# Substitutions in an antibody Fv directed at the RQC P-site tRNA stabilizing factor

Target, the RQC P-site tRNA stabilizing factor from Bacillota: MRLDKYLKVSRLIKRRTVARQACDGGRIVVNGKLAKASTKVSIDDIIEINFGNKSVKVQVLKIKDTSKKDEAEELFKYL

Starting Fv: VH: EVQLVESGGGLVQPGGSLRLSCAASGFSFGIEYIDWVRQAPGKGLEWVADVAVEFGIMIYNQRFKGRFTLSVDRSKNTLYLQMNSLRAEDTAVYYCAREDDSTGGIAYWGQGTLVTVSS VL: DIQMTQSPSSLSASVGDRVTITCKASQDVDDDLAWYQQKPGKAPKLLIYSASKLYTGVPSRFSGSGSGTDFTLTISSLQPEDFATYYCQQDDGDTLTFGQGTKVEIK

A model of the two together, with the target as the first chain:
């Protein structure tokens, strides 16, 4: 699954266009490397999201094409 | 307390321009999405644009085809909506609103500022 | 864009009535659906988020249900202060869209 879609489906970034542009802006690191919107996400990947005033690390637990808000919390865990 | 105050509305002729301001207080711009929503007299709500403030990424309703542009002045805690090539159809009350991070709903609304486009 | 269609566009009801308003999305929006109440001359107020969750301070007579494309707002016992226009709104896509509104009037 593309990283920008995973970020949207997991609701870590609410909108796919924002997720894509955040990747292009160098805000997203996967397994210690700067990621592209097209980076493929695998189970157990470590995603770091650099917000302006904080950063968040998560581990990928599940990969799904769509999710409800409550189900999205099951797709990853905070580190 | 979170407050949003719109200003800059008024009467303008077709083809003219206005810049609306949304002064925020009770929070610093950071992790939230800030929206512009308009309502024509006697009509429903229409989303205009927003900014993902964390990333400085602006998303626009394509109906306005680049006539409207957002900008953020973080030092003044203020969001701007630049409206160009105004048409009669743009006559509306323009609301500035903040999404609630935990719910994702638009929980905080300003009072609105009236824009009238008329010859 | 995802189109949101509300039914009915208006209704008349009495205090104490059960009122049901529907909202239909042109494509699946999961549970990314909110409901707002607006009184004349005032900004909208958030009532329901995530299709069914009550926002802080909203009376328990309001409830929401549905997911995917079909959603319902219910007022279990209409009160005098509930006469207003109600809007659904989706934010699953890259854009936000509102329904056209449902005006609830006193009979």
């Amino acid at each position: 699954m593309r990283l920008d879609k995973y970020l949207k489906v997991s609701r870590l970034i609410k909108r796919r266009t924002v997720a894509r542009q955040a990747c292009d802006g160098g805000r997203i690191v996967v397994n210690g490397k700067l990621a592209k919107a097209s980076t493929k996400v695998s189970i157990d990947d470590i995603i770091e999201i650099n917000f302006g005033n904080k950063s968040v690390k998560v581990q990928v637990l599940k990969i799904k094409d769509t999710s409800k808000k409550d189900e999205a919390e099951e797709l990853f865990k905070y580190l | 307390e979170v407050q949003l105050v719109e200003s800059g509305g008024g009467l303008v002729q077709p083809g003219g321009s206005l810049r609306l301001s949304c002064a925020a207080s009770g929070f610093s711009f950071g992790i939230e999405y800030i929206d512009w929503v308009r309502q024509a007299p006697g009509k429903g709500l229409e989303w205009v644009a927003d900014v993902a403030v964390e990333f400085g990424i602006m998303i626009y309703n394509q109906r306005f085809k680049g006539r409207f542009t957002l900008s953020v002045d973080r030092s003044k805690n203020t969001l701007y909506l630049q409206m160009n090539s105004l048409r009669a159809e743009d006559t509306a009350v323009y609301y500035c609103a903040r999404e609630d991070d935990s719910t994702g709903g638009i929980a905080y609304w300003g009072q609105g500022t009236l824009v009238t486009v008329s010859s | 864009d995802i189109q949101m269609t509300q039914s009915p566009s208006s209704l008349s009801a009495s205090v104490g009535d059960r009122v049901t308003i529907t909202c239909k999305a042109s494509q699946d929006v999961d549970d990314d659906l909110a409901w707002y109440q607006q009184k004349p001359g005032k900004a909208p107020k958030l009532l329901i988020y995530s299709a069914s969750k009550l926002y802080t301070g909203v009376p328990s007579r309001f409830s929401g249900s549905g997911s995917g494309t079909d959603f319902t707002l219910t007022i279990s016992s209409l009160q005098p202060e509930d006469f207003a226009t109600y809007y659904c709104q989706q934010d699953d896509g890259d854009t936000l869209t509102f329904g056209q509104g449902t005006k609830v009037e006193i009979k």

The site is strongly basic. Target K8, R11, K14 and R15 lie along a helix and the loop after it, followed by a helix carrying T17, V18, Q21 and A22. Target F51 sits in a loop to one side, and the stretch from T66 to D70 lies to the other.

Binder residues are labeled HC (heavy chain) or LC (light chain) and numbered sequentially along each chain, without an antibody numbering scheme. Each round modifies the parent, meaning the best design so far. All structures and outcomes are computed, and none has been confirmed by experiment.

## Round 1: LC D92S

LC D92S makes for a binder predicted to be about as good as the parent. In CDR-L3, the aspartate forms a salt bridge and a backbone hydrogen bond with target K8, whereas serine only grazes that lysine. The pairing appears dispensable, perhaps because water competes for it. The parent is kept.

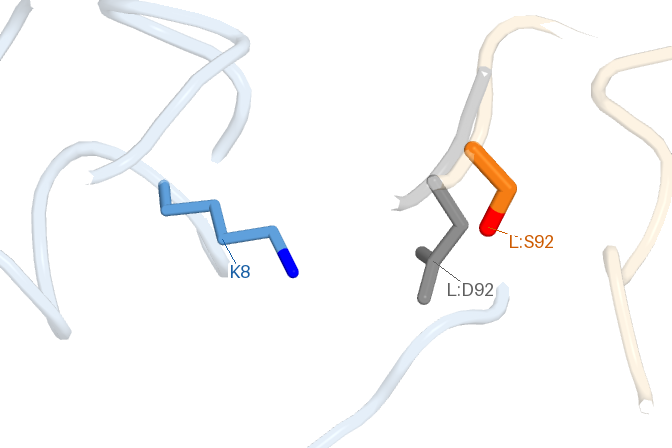
LC D92S beside target K8, with the old side chain in gray, the new one in orange and the target in blue. Each close-up shows one of several predicted models, with close polar atoms joined by dashes; the discussion ignores those that don't recur across predictions.

## Round 2: LC D32W

Modeling suggests that, upon LC D32W, the binder gains affinity. This CDR-L1 position trades a salt bridge with target R11 for packing against K8, R11 and K14. Lysine and arginine have long hydrocarbon stems that can lie against an indole ring, which may be worth more here than the charge pair. Target F51 also picks up a contact from HC I31. LC W32 is carried forward.

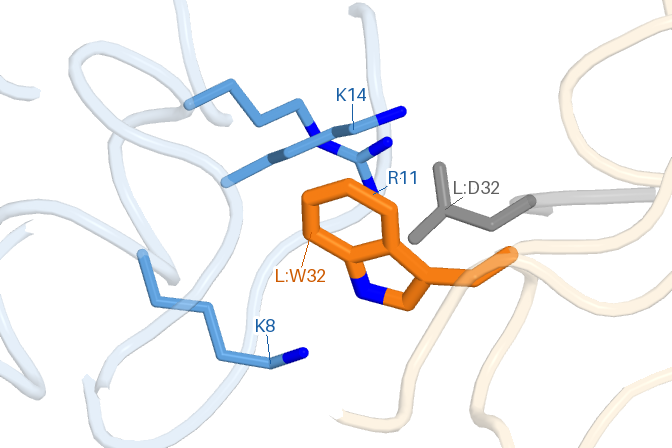
LC D32W with target K8, R11 and K14.

## Round 3: LC D31T + D91G + D94N

The LC D31T + D91G + D94N variant is predicted to bind far less avidly than the parent. In CDR-L1, LC D31 pairs with target R11 and contacts K68 and the K69 backbone, while threonine offers only a hydrogen bond to the S67 backbone. In CDR-L3, glycine loses the salt bridge from LC D91 to target K14, although LC N94 still hydrogen-bonds to T17. Removing three negative charges opposite a basic surface is a plausible cause. The set is dropped.

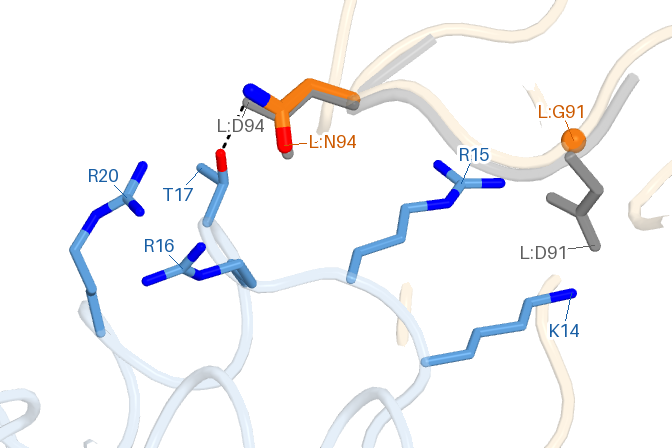
LC D94N and D91G with target K14, R15, R16, T17 and R20.

## Round 4: HC S102T + LC K53T

In silico, HC S102T + LC K53T should lower affinity. The backbone hydrogen bond from HC S102 in CDR-H3 to target K69 disappears. In CDR-L2, LC K53 rests against target K69 and pairs with D70, and the shorter threonine reaches neither. Both changes loosen the hold around K69, so either could be responsible. The parent stands.

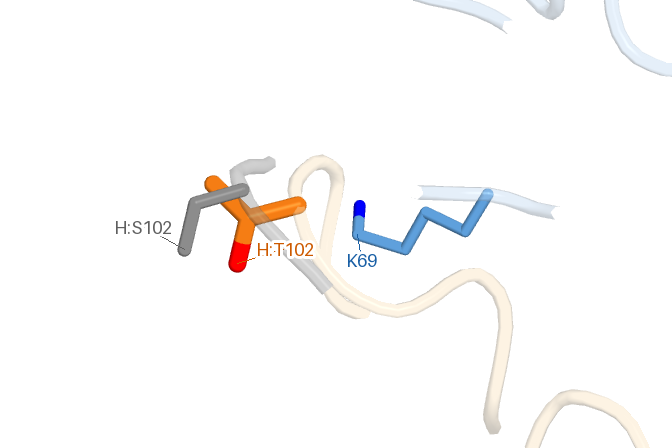
HC S102T near target K69.

## Round 5: LC D31G + S50R + D91G

LC D31G + S50R + D91G makes for a worse binder in the prediction. Neither glycine holds a stable contact, so the salt bridges to target R11 and K14 are lost again. In CDR-L2, LC S50 sits against target K69, but arginine hardly meets it and brings like charges together. The shift toward positive charge probably suits this surface poorly, and nothing is retained.

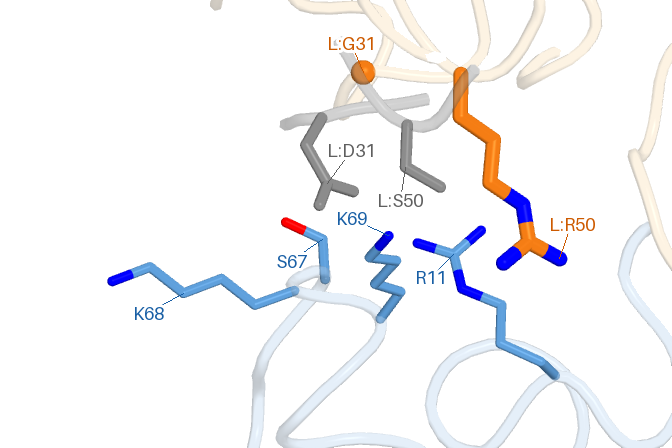
LC D31G and S50R with target R11, S67, K68 and K69.

## Round 6: HC G30L + HC Y33I + LC D94L

With HC G30L + HC Y33I + LC D94L, the binder loses a great deal of modeled affinity. In CDR-H1, the new leucine reaches target F51, but HC I33 touches only R15 where tyrosine covers both K14 and R15. LC L94 hydrogen-bonds to target T17 through its backbone, having no polar side chain to offer. The pose shifts and HC E99 loses its salt bridge to target K14, so no single substitution can be blamed. The parent is unchanged.

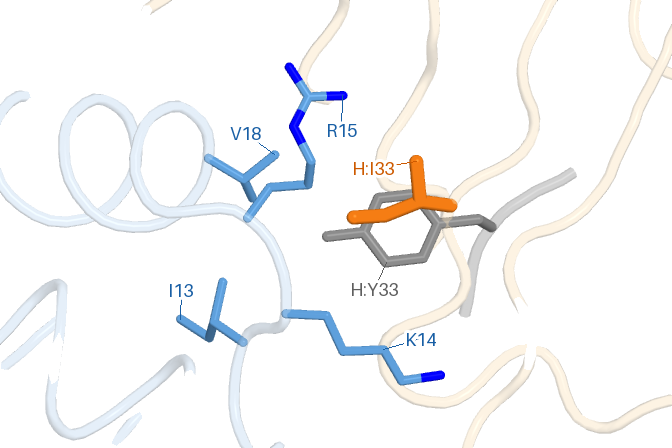
HC Y33I with target I13, K14, R15 and V18.

## Round 7: HC I59E + HC T103K + LC K53Q

The HC I59E + HC T103K + LC K53Q variant is expected to bind much less avidly than the parent. In CDR-H2, position 59 gives up nonpolar contact with target V18 for a hydrogen bond to Q21. HC K103, like the threonine it replaces, only brushes target K69, and LC Q53 lets go of K69 and D70. Lost packing at V18 and K69 may outweigh the new polar contact. The set is discarded.

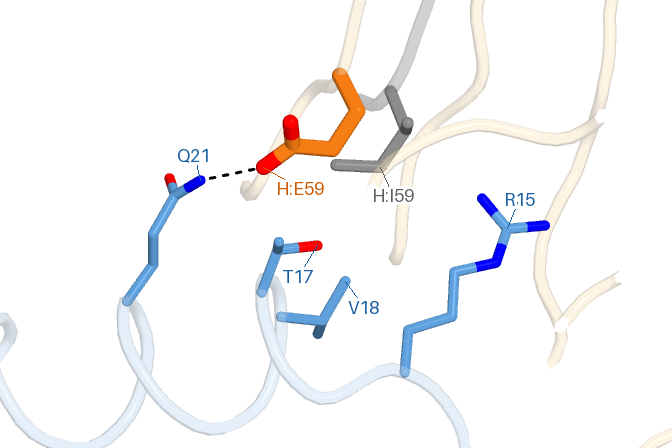
HC I59E with target R15, T17, V18 and Q21.

## Round 8: HC G105A

HC G105A should reduce computed affinity. Neither residue at this CDR-H3 position makes a lasting contact with the target, so the contacts do not explain the result. The loop may need a backbone shape that glycine adopts more easily. Glycine stays.

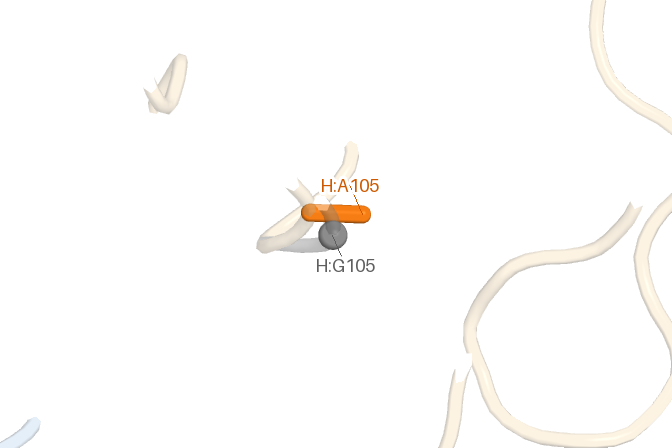
HC G105A, with no target residue close enough to be drawn.

## Round 9: HC I31V + LC G93N + LC D94Y

HC I31V + LC G93N + LC D94Y yields a far worse predicted binder. The shorter valine in CDR-H1 no longer reaches target F51. LC N93 adds hydrogen bonds to target K8 and the R16 backbone, while LC Y94 leans on T17 without the aspartate's hydrogen bond. LC D31 also loses its contacts with target K68 and K69. The new hydrogen bonds apparently cannot offset these losses, and the parent is kept.

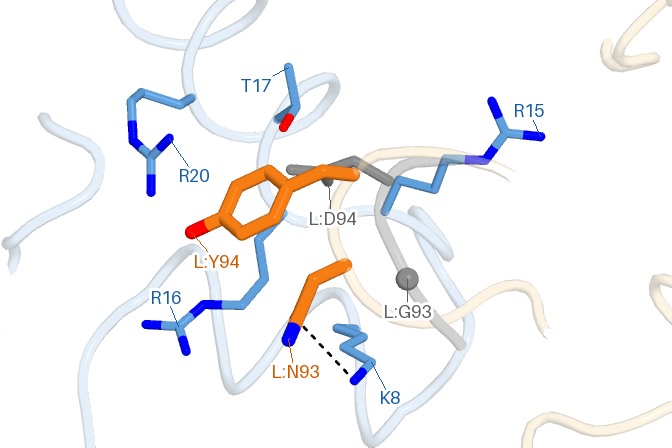
LC D94Y and G93N with target K8, R15, R16, T17 and R20.

## Round 10: HC Y33F + D50S + F55D

Modeling indicates that, upon HC Y33F + D50S + F55D, the binder loses much of its affinity. No reliable pose emerges, so only the old contacts can be read. HC Y33 covers target K14 and R15, and HC D50 in CDR-H2 pairs with R15. HC F55, in the same loop, nestles among target I13, V18, A22, R27, I49 and F51. A carboxylate would be costly to bury in that largely nonpolar patch. None of these is adopted.

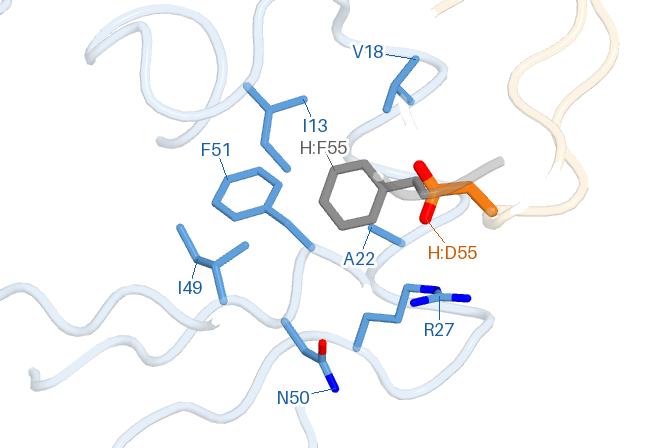
HC F55D with target I13, V18, A22, R27, I49, N50 and F51.

## Round 11: HC Y33F + D50A

The HC Y33F + D50A variant is predicted to bind less avidly than the parent. The ring at position 33 now meets target R15 and V18 instead of K14 and R15, and alanine forfeits the salt bridge to R15. The decline is smaller than in round 10, which hints that F55D is especially damaging there, though position 50 also differs. The parent stands.

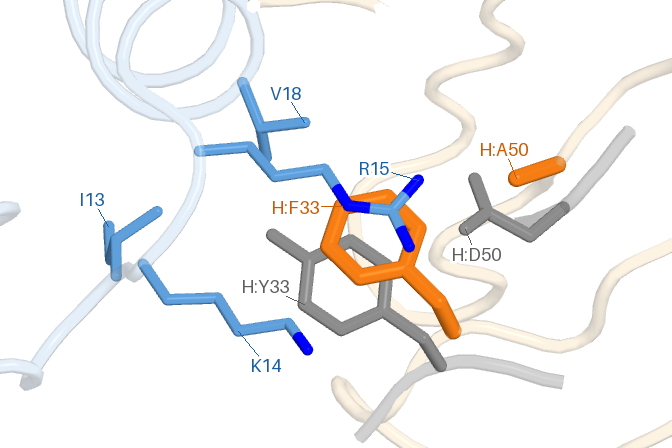
HC Y33F and D50A with target I13, K14, R15 and V18.

## Round 12: HC F29H + HC A52L + LC D31Y

In silico, HC F29H + HC A52L + LC D31Y should weaken binding. Histidine keeps the CDR-H1 contact with target K54. HC L52 in CDR-H2 reaches target V18, but HC F55 loses V18 and I13, possibly through crowding. LC Y31 retains contact with target K68 while giving up the R11 salt bridge and the hydrogen bond to the K69 backbone. The set is dropped.

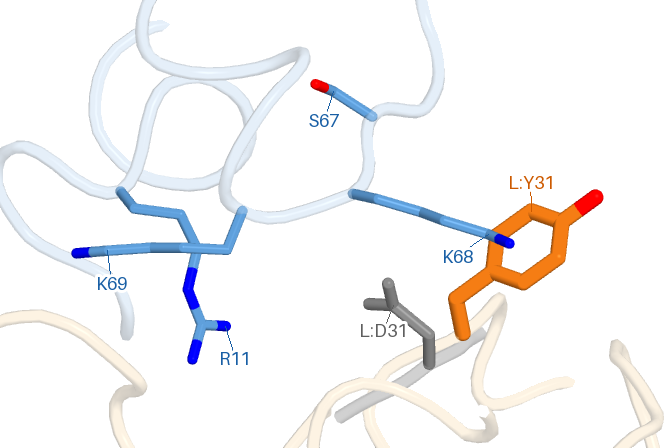
LC D31Y with target R11, S67, K68 and K69.

## Round 13: HC Y33W + D50E

HC Y33W + D50E makes for a poorer binder, according to the model. Locally little is lost, since tryptophan covers target K14, R15 and V18 and glutamate still pairs with R15. However, LC D31 loses its salt bridge to target R11, and LC W32 comes away from K14. The larger side chains may displace the light chain's contacts. The parent is kept.

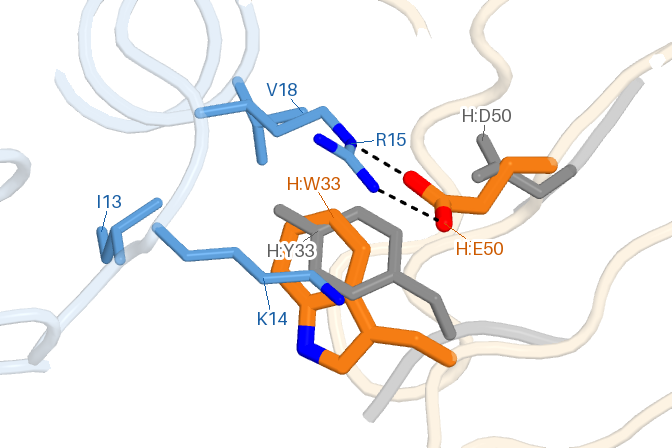
HC Y33W and D50E with target I13, K14, R15 and V18.

## Round 14: LC D30I + L96Y

Upon LC D30I + L96Y, the binder gains modeled affinity. Both original residues only skim the target. In CDR-L1, isoleucine now lies against target T66 and K68. In CDR-L3, tyrosine hydrogen-bonds to target K14 and R15 and packs against R15, while HC G104 gains a backbone hydrogen bond to K14. Filling underused positions probably helps, though the two contributions cannot be separated. Both substitutions enter the parent.

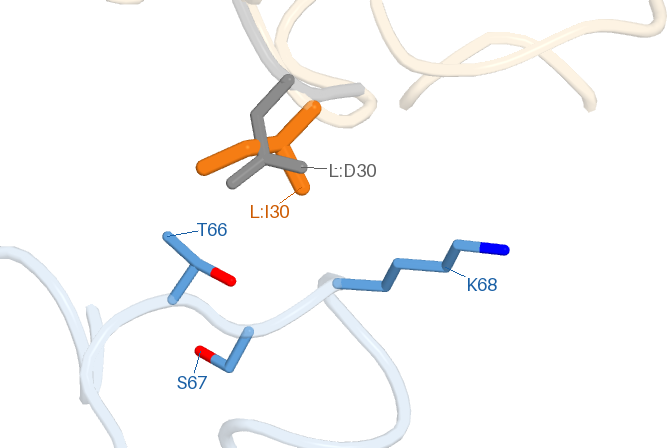
LC D30I with target T66, S67 and K68.

## Round 15: HC G104R + LC S50H + LC Y96I

The HC G104R + LC S50H + LC Y96I variant is expected to bind less avidly than the parent. Arginine in CDR-H3 loses the backbone hydrogen bond to target K14 and puts positive charge near R11 and K14. LC H50 preserves contact with target K69. LC I96 has no hydroxyl and scarcely reaches target R15, much like the original leucine. A weaker hold on K14 and R15 is the likely cost, and the set is discarded.

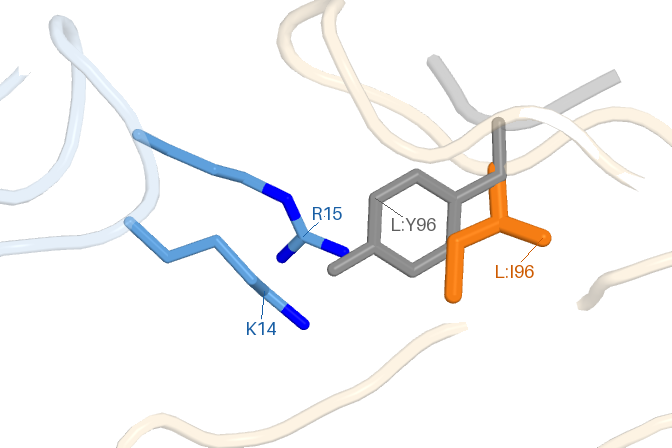
LC Y96I with target K14 and R15.

## Round 16: HC I31L + LC K53Y + LC G93S

In silico, HC I31L + LC K53Y + LC G93S should raise affinity. Leucine keeps the contact with target F51, and LC S93, like glycine, is only marginally in touch with R15. LC Y53 gives up the salt bridge to target D70 but still packs against K69, unlike the threonine and glutamine tried earlier. This suggests that covering K69 matters more than pairing with D70. LC Y96 also gains packing against target K14, but the contacts do not single out a cause. All three are carried forward.

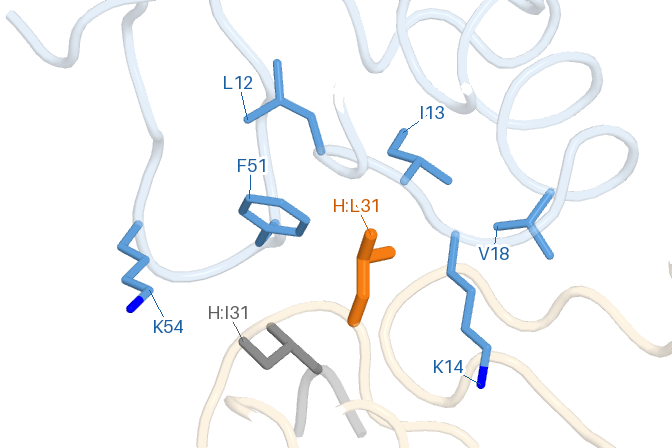
HC I31L with target L12, I13, K14, V18, F51 and K54.

## The final design

The best design combines HC I31L with LC D30I + D32W + K53Y + G93S + L96Y. It is predicted to bind far better than the starting Fv, with a confidently modeled interface.

Final Fv: VH: EVQLVESGGGLVQPGGSLRLSCAASGFSFGLEYIDWVRQAPGKGLEWVADVAVEFGIMIYNQRFKGRFTLSVDRSKNTLYLQMNSLRAEDTAVYYCAREDDSTGGIAYWGQGTLVTVSS VL: DIQMTQSPSSLSASVGDRVTITCKASQDVIDWLAWYQQKPGKAPKLLIYSASYLYTGVPSRFSGSGSGTDFTLTISSLQPEDFATYYCQQDDSDTYTFGQGTKVEIK

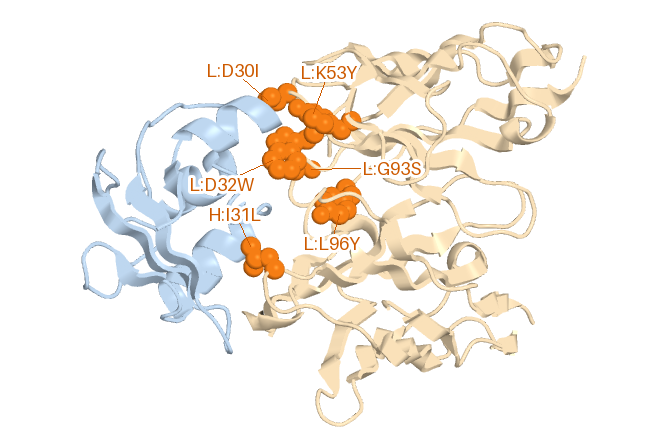
The final complex, with the target in pale blue, the binder in pale orange and side chains that differ from the start as orange spheres.

## What the target wants

At the basic center, the predictions favor a mixture of acids and aromatic rings. LC D31 pairs with target R11, LC D91 and HC E99 with K14, and HC D50 and LC D94 with R15. LC W32, LC Y96 and HC Y33 pack against the same basic cluster. Some acids are expendable: replacing LC D92 is neutral, and tryptophan outperforms aspartate at LC 32.

On the flanks, the predictions favor nonpolar packing. HC F55, I57 and I59 surround target V18, HC L31 meets F51, LC I30 lies against T66 and K68, and LC Y53 covers K69.

They disfavor alanine in place of HC G105. On evidence from combined substitutions only, they also disfavor removing LC D31, D91 or D94, enlarging HC 33 and 50 together, placing acids at HC 55 or 59, and adding positive charge opposite the target's lysines and arginines.